# Antibody Fv variants against a Shewanella STAS/SEC14 protein

The target is a STAS/SEC14 domain-containing protein from Shewanella.

Target sequence: MIRLKPGFDHDTIALEASGMIEADDYSRVLIPALEQALKDHASVRIWYEIADGCRGVSLLSLWQDVLLGLFHLDDFRRIAILTNRPAFRRMGELIGLFMPCPVCVFSLDEVQIAKIWLCQSR

Starting Fv, numbered sequentially along each chain: VH: QVQLQQSGPRLVRPSQTLSLTCAISGDSVTSSGRAWSWIRQSPSRGLEWLGRTLYHSEWLNEYAVSVKSRITVNPDTSRNQFTLQLNSVTPEDTALYYCARESLLGEHHVFHYWGQGTLVTVSS VL: QSALTQPASVSGSPGQSITISCTGTSSDFGDFNDVTWYQQHPDKAPKVLLYYVSKRASGVSSRFSGSKSGNTASLTISGLQAEDQADYHCSSVASKKRVVFGGGTKLTVL

This is the structural model for those sequences.
Amino acid sequence: MIRLKPGFDHDTIALEASGMIEADDYSRVLIPALEQALKDHASVRIWYEIADGCRGVSLLSLWQDVLLGLFHLDDFRRIAILTNRPAFRRMGELIGLFMPCPVCVFSLDEVQIAKIWLCQSR
Amino acid sequence: QVQLQQSGPRLVRPSQTLSLTCAISGDSVTSSGRAWSWIRQSPSRGLEWLGRTLYHSEWLNEYAVSVKSRITVNPDTSRNQFTLQLNSVTPEDTALYYCARESLLGEHHVFHYWGQGTLVTVSS
Amino acid sequence: QSALTQPASVSGSPGQSITISCTGTSSDFGDFNDVTWYQQHPDKAPKVLLYYVSKRASGVSSRFSGSKSGNTASLTISGLQAEDQADYHCSSVASKKRVVFGGGTKLTVL
Repeated sequence: MIRLKPGFDHDTIALEASGMIEADDYSRVLIPALEQALKDHASVRIWYEIADGCRGVSLLSLWQDVLLGLFHLDDFRRIAILTNRPAFRRMGELIGLFMPCPVCVFSLDEVQIAKIWLCQSR
Repeated sequence: QVQLQQSGPRLVRPSQTLSLTCAISGDSVTSSGRAWSWIRQSPSRGLEWLGRTLYHSEWLNEYAVSVKSRITVNPDTSRNQFTLQLNSVTPEDTALYYCARESLLGEHHVFHYWGQGTLVTVSS
Repeated sequence: QSALTQPASVSGSPGQSITISCTGTSSDFGDFNDVTWYQQHPDKAPKVLLYYVSKRASGVSSRFSGSKSGNTASLTISGLQAEDQADYHCSSVASKKRVVFGGGTKLTVL
């Protein structure tokens, strides 16, 4: 399951991923929110919070098959990935290697630091 | 025990730069889970957060919109302190200036530790 | 102006309950759950009373309580005492994680 999180700036799309994650979760939740935000902003910031018990579609597969297939690399200004899972941390670090924007992975207890980081001007 | 000790001039002339220093004991300016902020207080505007610096893999800064064009908050890891520089001051910058530690884990954006305050007058 | 609106002053007699309001006036505040209340006596730095709307800081009397409805947070002081005479400030977090304070409320104990 993926849901949008409140409490973020207008140019930010915040997601919480929990339980079983399927491709439909991204197409129902993320893609419409991203399309709407890009009408009002030249680029968007992404907050992707991954619960400890989360399973299903990999973060790397999501990035390659869904986001890069539908959007441009310059549509993203900063990407924060929050997870306590080492596997998801490594996937986030791999995404960071080929993104032109900053990508940073945080532990789930670093929420306020991650929010401050995500809001940086560049 | 965490303590914040302020130093700096009490009188600054208009158009000059106000510089204040906050020395940290019982903690480190690079410590995780906290940020280092400057806050001022005047009768006309009350408490006003000015800006912060924090270390998380790199130095992260943010400033209040009202002063963003004139302010810099700089850490000094070798002396375990952080400074406020406010350029082009006017009499409206006359205030009691505090440094404070901002908690970012558990107690979201809460200031438990404050310096002793420095009353800065901007006058000819 | 402050993005958070507080009454300039309130007063009460010993033993009464009083409430101080803090209203967000900007759409940039997001969730408005990061509300903190500070007490400040003359010539002293502010001291944390409540954070996250209603959680009491360590050592703070249960006479101090907090609540929120919509974009208005409230600090309630029950059993008012002479030492409660002070300035009270609310704070919250705005866009870009900027901290904002209310204008402050002077409480007079009559």

Every structure and binding outcome here is computed rather than measured.

## Heavy CDR-H2 and CDR-H3 along the target helix

Taken on its own, heavy His56Phe is predicted to disfavor binding strongly. The histidine rests against target Phe106 and Ile113, while the mutant cannot be placed reliably on the target. The site may need histidine's smaller size or polar nitrogens, despite its hydrophobic neighbors. The starting design remains the current lead.

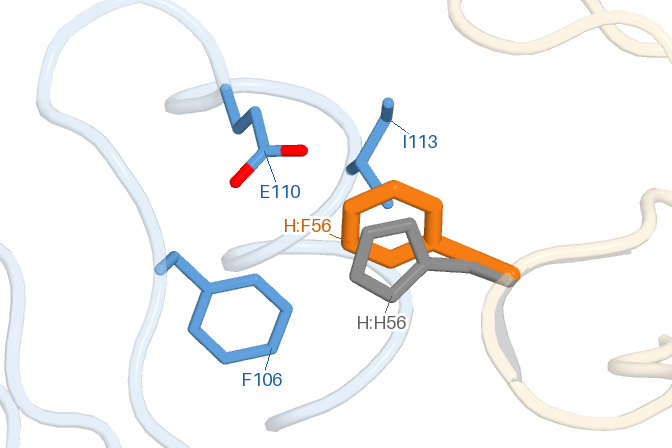
Heavy His56Phe laid onto the earlier pose, with the old side chain gray, the new one orange, and target Phe106, Glu110 and Ile113 blue. Throughout, dashed lines are the polar contacts of just the one model drawn; only those that persist from model to model count as bonds in the text.

In a word, the prediction for heavy His109Asn is better. The histidine hydrogen-bonds to target Gln112 and contacts Ile116, whereas asparagine only grazes Gln112. However, a backbone-to-backbone hydrogen bond appears between heavy Gly106 and target Asp109, suggesting that the smaller residue lets CDR-H3 settle more favorably. This mutant becomes the current lead.

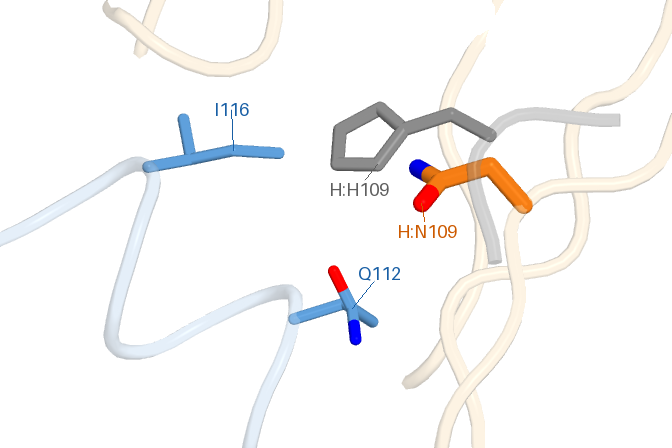
Heavy His109Asn with target Gln112 and Ile116.

With heavy Leu105Val, the modelled complex stays about as stable as before. Both side chains only brush target Asp109, so shortening this one probably sacrifices little. The current lead keeps leucine.

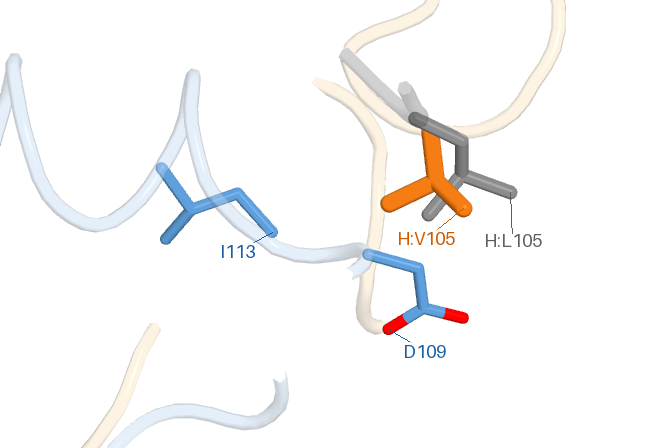
Heavy Leu105Val with target Asp109 and Ile113.

The predicted binding call for heavy Glu107His is a loss. Glutamate makes marginal contact with target Gln112, and histidine has no consistent partner. That small difference does not explain the result, and the substitution is dropped.

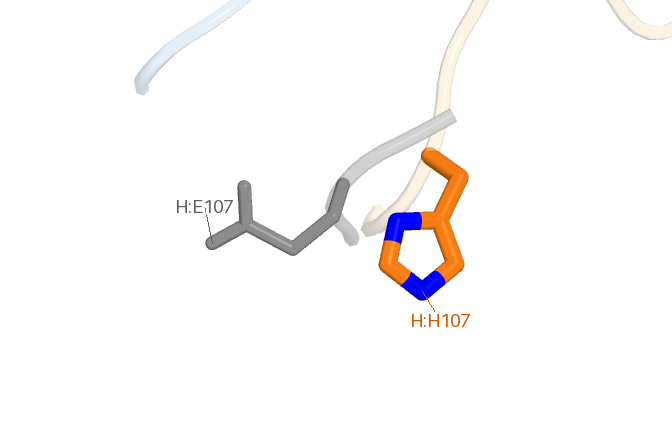
Heavy Glu107His, with the old binder laid onto the new pose and no target residue near enough to draw.

By itself, heavy Glu107Met is expected to disfavor binding. Methionine skims target Gln112, as glutamate does. Elsewhere, heavy His108 gains a backbone hydrogen bond to target Gln112, light Asp31 a salt bridge with target Lys115, and light Phe32 contact with target Val111, while light Lys96 leaves target Cys119. These mostly added contacts do not account for the decline. Glutamate stays.

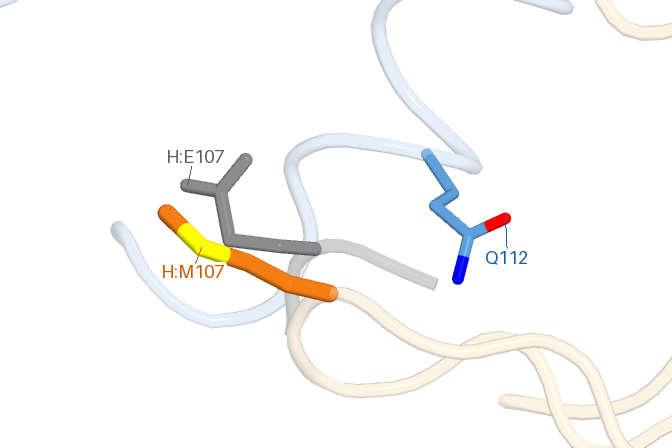
Heavy Glu107Met with target Gln112.

Summed up briefly, the prediction for heavy Leu60Pro is far worse. Leucine lies against target Trp117 and Gln120, but the mutant yields no dependable binding pose. Proline has less reach, restricts the backbone and lacks an amide hydrogen, so it may both remove packing and distort CDR-H2. The current lead is unchanged.

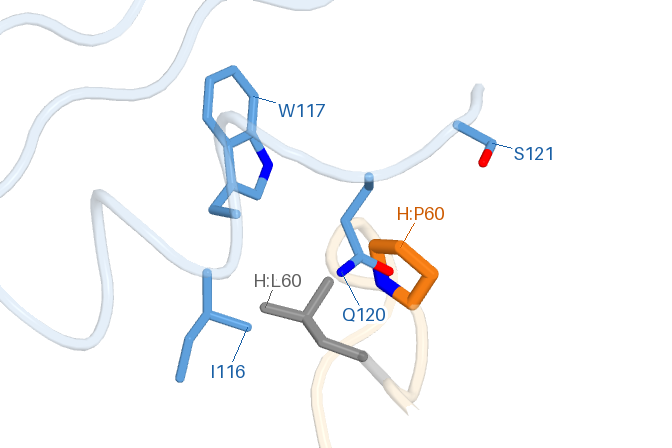
Heavy Leu60Pro laid onto the earlier pose, with target Ile116, Trp117, Gln120 and Ser121.

## Light CDR-L3 beside target Lys115

Owing to light Lys97Ala, the complex is predicted to strengthen. The lysine hydrogen-bonds to target Gln112 and lies against target Lys115 and Ile116, bringing two positive charges together. Alanine keeps only the Ile116 contact, but relief from repulsion plausibly outweighs what is lost. Heavy Glu58 also gains a salt bridge with target Arg78, and heavy Leu105 settles against target Asp109 and Glu110. The current lead now carries this substitution alongside heavy His109Asn.

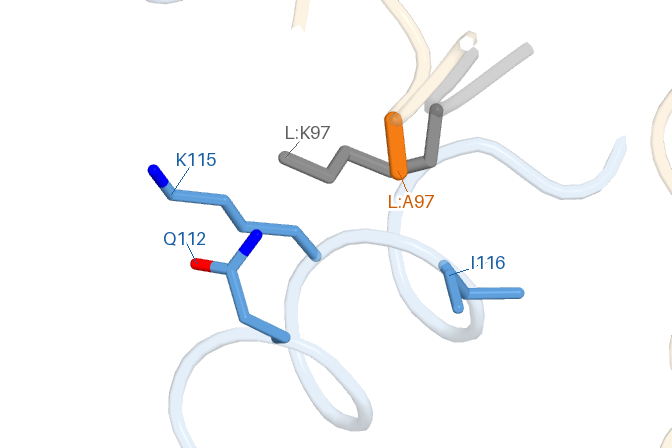
Light Lys97Ala with target Gln112, Lys115 and Ile116.

## The heavy loops around target Asp109 to Trp117

The computed binding call for heavy Glu58Met, Leu105Asn and Gly106Lys together is a large loss. Heavy Glu58 forms salt bridges with target Arg78 and Arg122 and a hydrogen bond to target Trp117, none of which methionine replaces. Heavy Asn105 gives up leucine's packing and only grazes target Asp109, while heavy Lys106 preserves glycine's backbone bond to that residue. No single substitution can be assigned the blame, and none is kept.

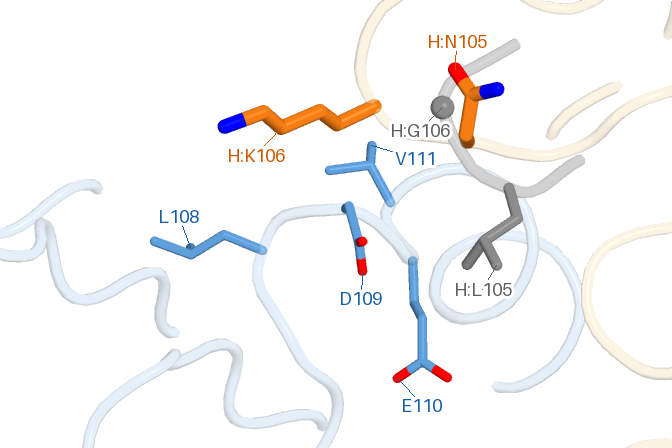
Heavy Leu105Asn and Gly106Lys with target Leu108, Asp109, Glu110 and Val111.

Taken alone, heavy Leu105Asp is predicted to disfavor binding. Packing against target Asp109 and Glu110 dwindles to a faint touch on Asp109, perhaps because the new carboxylate is repelled by these acids. Some contacts form elsewhere, including heavy Glu107 with target Val111 and Gln112, but others disappear, including heavy His56 with target Phe106. The current lead stands.

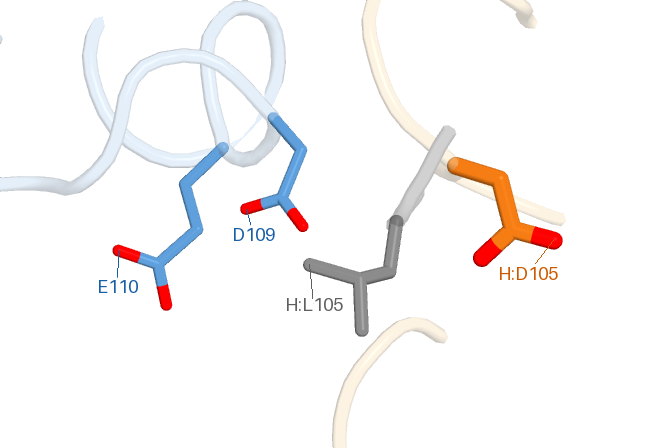
Heavy Leu105Asp with target Asp109 and Glu110.

In one word, the computed verdict on heavy Glu107Leu is worse. Leucine trades a glancing contact with target Gln112 for packing against Val111. Meanwhile, heavy Leu105 loses its packing and heavy Glu58 its bridge to target Arg78. Histidine, methionine and leucine all rank below glutamate here, so its charge may help indirectly, although no direct contact shows how. Glutamate is retained.

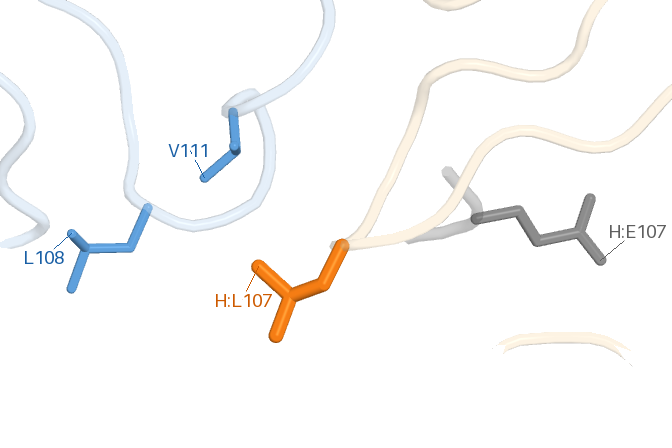
Heavy Glu107Leu, with the old binder laid onto the new pose, beside target Leu108 and Val111.

Owing to heavy Leu104Asp, the modelled complex weakens sharply. Leucine covers target Gln112, Ile113 and Ile116 on one face of the helix, whereas aspartate scarcely reaches Gln112. The likely costs are lost hydrophobic packing and a charge placed beside two isoleucines. The mutant is set aside.

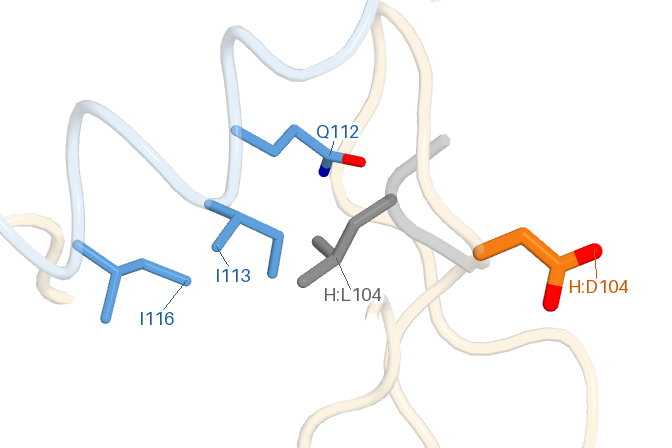
Heavy Leu104Asp with target Gln112, Ile113 and Ile116.

## The light loops and heavy CDR-H2

The predicted binding call for light Asp34Glu is essentially no change. Aspartate hardly contacts target Gln112, while the longer glutamate hydrogen-bonds to it and forms a salt bridge with target Lys115. The cost of desolvating and ordering a flexible side chain may cancel these gains. The current lead keeps aspartate.

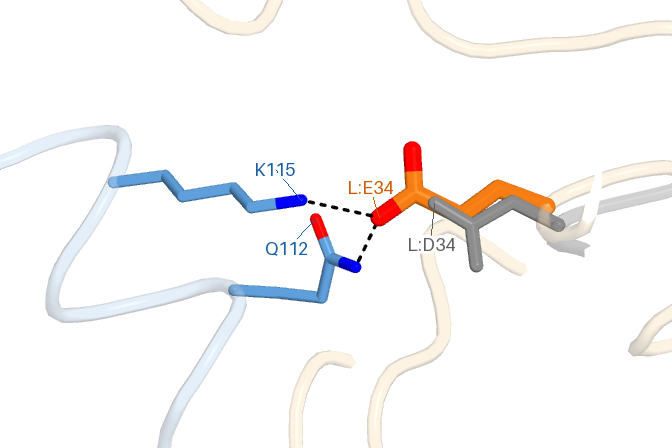
Light Asp34Glu with target Gln112 and Lys115.

Taken together, heavy Glu58Asp, heavy Asn61Ser and light Ala94Asp are predicted to favor binding. Heavy Asp58 loses glutamate's links to target Arg78, Arg122 and Trp117, so those appear dispensable in this combination. Heavy Ser61 retains the backbone hydrogen bond to target Gln120. Light Asp94 adds a backbone hydrogen bond to target Lys115, where alanine has no lasting contact.

Nearby, light Asp31 pairs with target Arg3, light Ser95 meets target Phe8, and light Lys96 shifts its packing from target Cys119 to Asp9. Broader light-chain contact may explain the gain, but no substitution is isolated. All three enter the current lead.

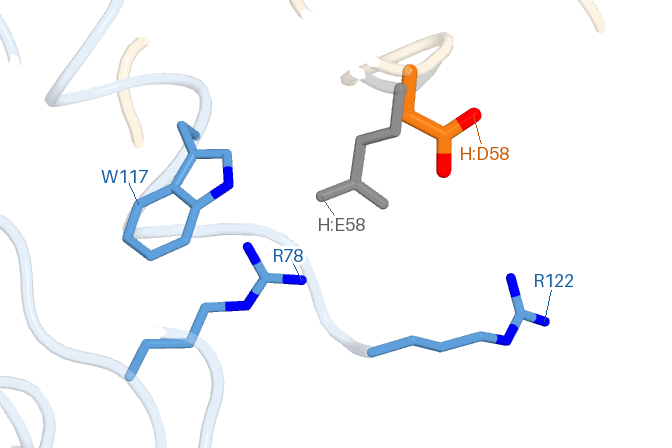
Heavy Glu58Asp with target Arg78, Trp117 and Arg122.

Put briefly, the prediction for light Ala97Asp is much worse. Alanine sits against target Lys115 and Ile116, while aspartate keeps only Lys115, and the pose shifts. Heavy His108 loses its hold on target Gln112, and light Asp31 switches from target Arg3 to Lys115. Since alanine outranks both lysine and aspartate, this spot beside target Ile116 seems to suit a small, uncharged residue. Alanine stays.

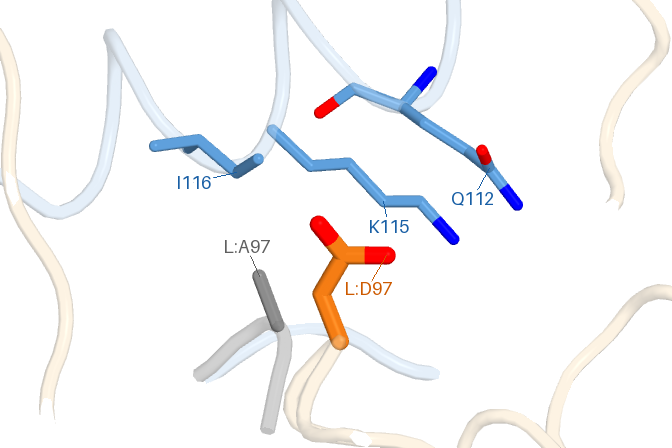
Light Ala97Asp with target Gln112, Lys115 and Ile116.

## The whole interface

The best design of the series carries heavy Glu58Asp, Asn61Ser and His109Asn with light Ala94Asp and Lys97Ala. It ranks far above the start, with a confidently predicted interface.

Final Fv: VH: QVQLQQSGPRLVRPSQTLSLTCAISGDSVTSSGRAWSWIRQSPSRGLEWLGRTLYHSDWLSEYAVSVKSRITVNPDTSRNQFTLQLNSVTPEDTALYYCARESLLGEHNVFHYWGQGTLVTVSS VL: QSALTQPASVSGSPGQSITISCTGTSSDFGDFNDVTWYQQHPDKAPKVLLYYVSKRASGVSSRFSGSKSGNTASLTISGLQAEDQADYHCSSVDSKARVVFGGGTKLTVL

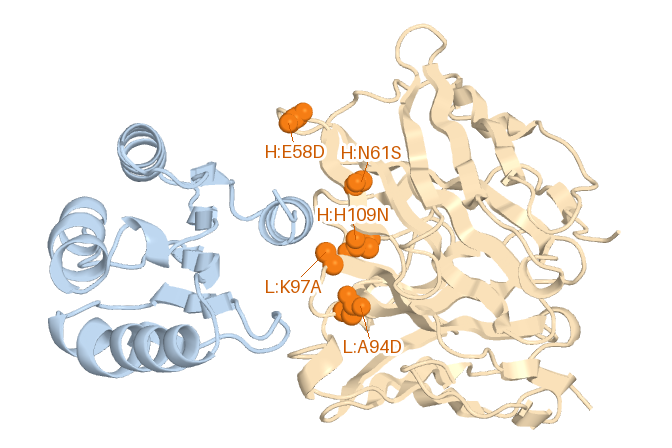
The final complex, with the target pale blue, the binder pale orange and side chains that differ from the start as orange spheres.

The predictions favor a binder that covers target Ile113, Ile116 and Trp117 with nonpolar surface, particularly leucines at heavy 60 and 104, and keeps histidine at heavy 56 beside target Phe106. Around this core, they prefer asparagine to histidine at heavy 109, glutamate at heavy 107, an aliphatic residue at heavy 105, and a small, neutral one at light 97. Heavy Asp58, heavy Ser61 and light Asp94 are supported only as a set.

They disfavor phenylalanine at heavy 56, proline at heavy 60, aspartate at heavy 104 or 105, and either charge tried at light 97. Extra hydrogen bonds and salt bridges do not reliably improve predicted binding, so preserving the fit along the target helix comes first.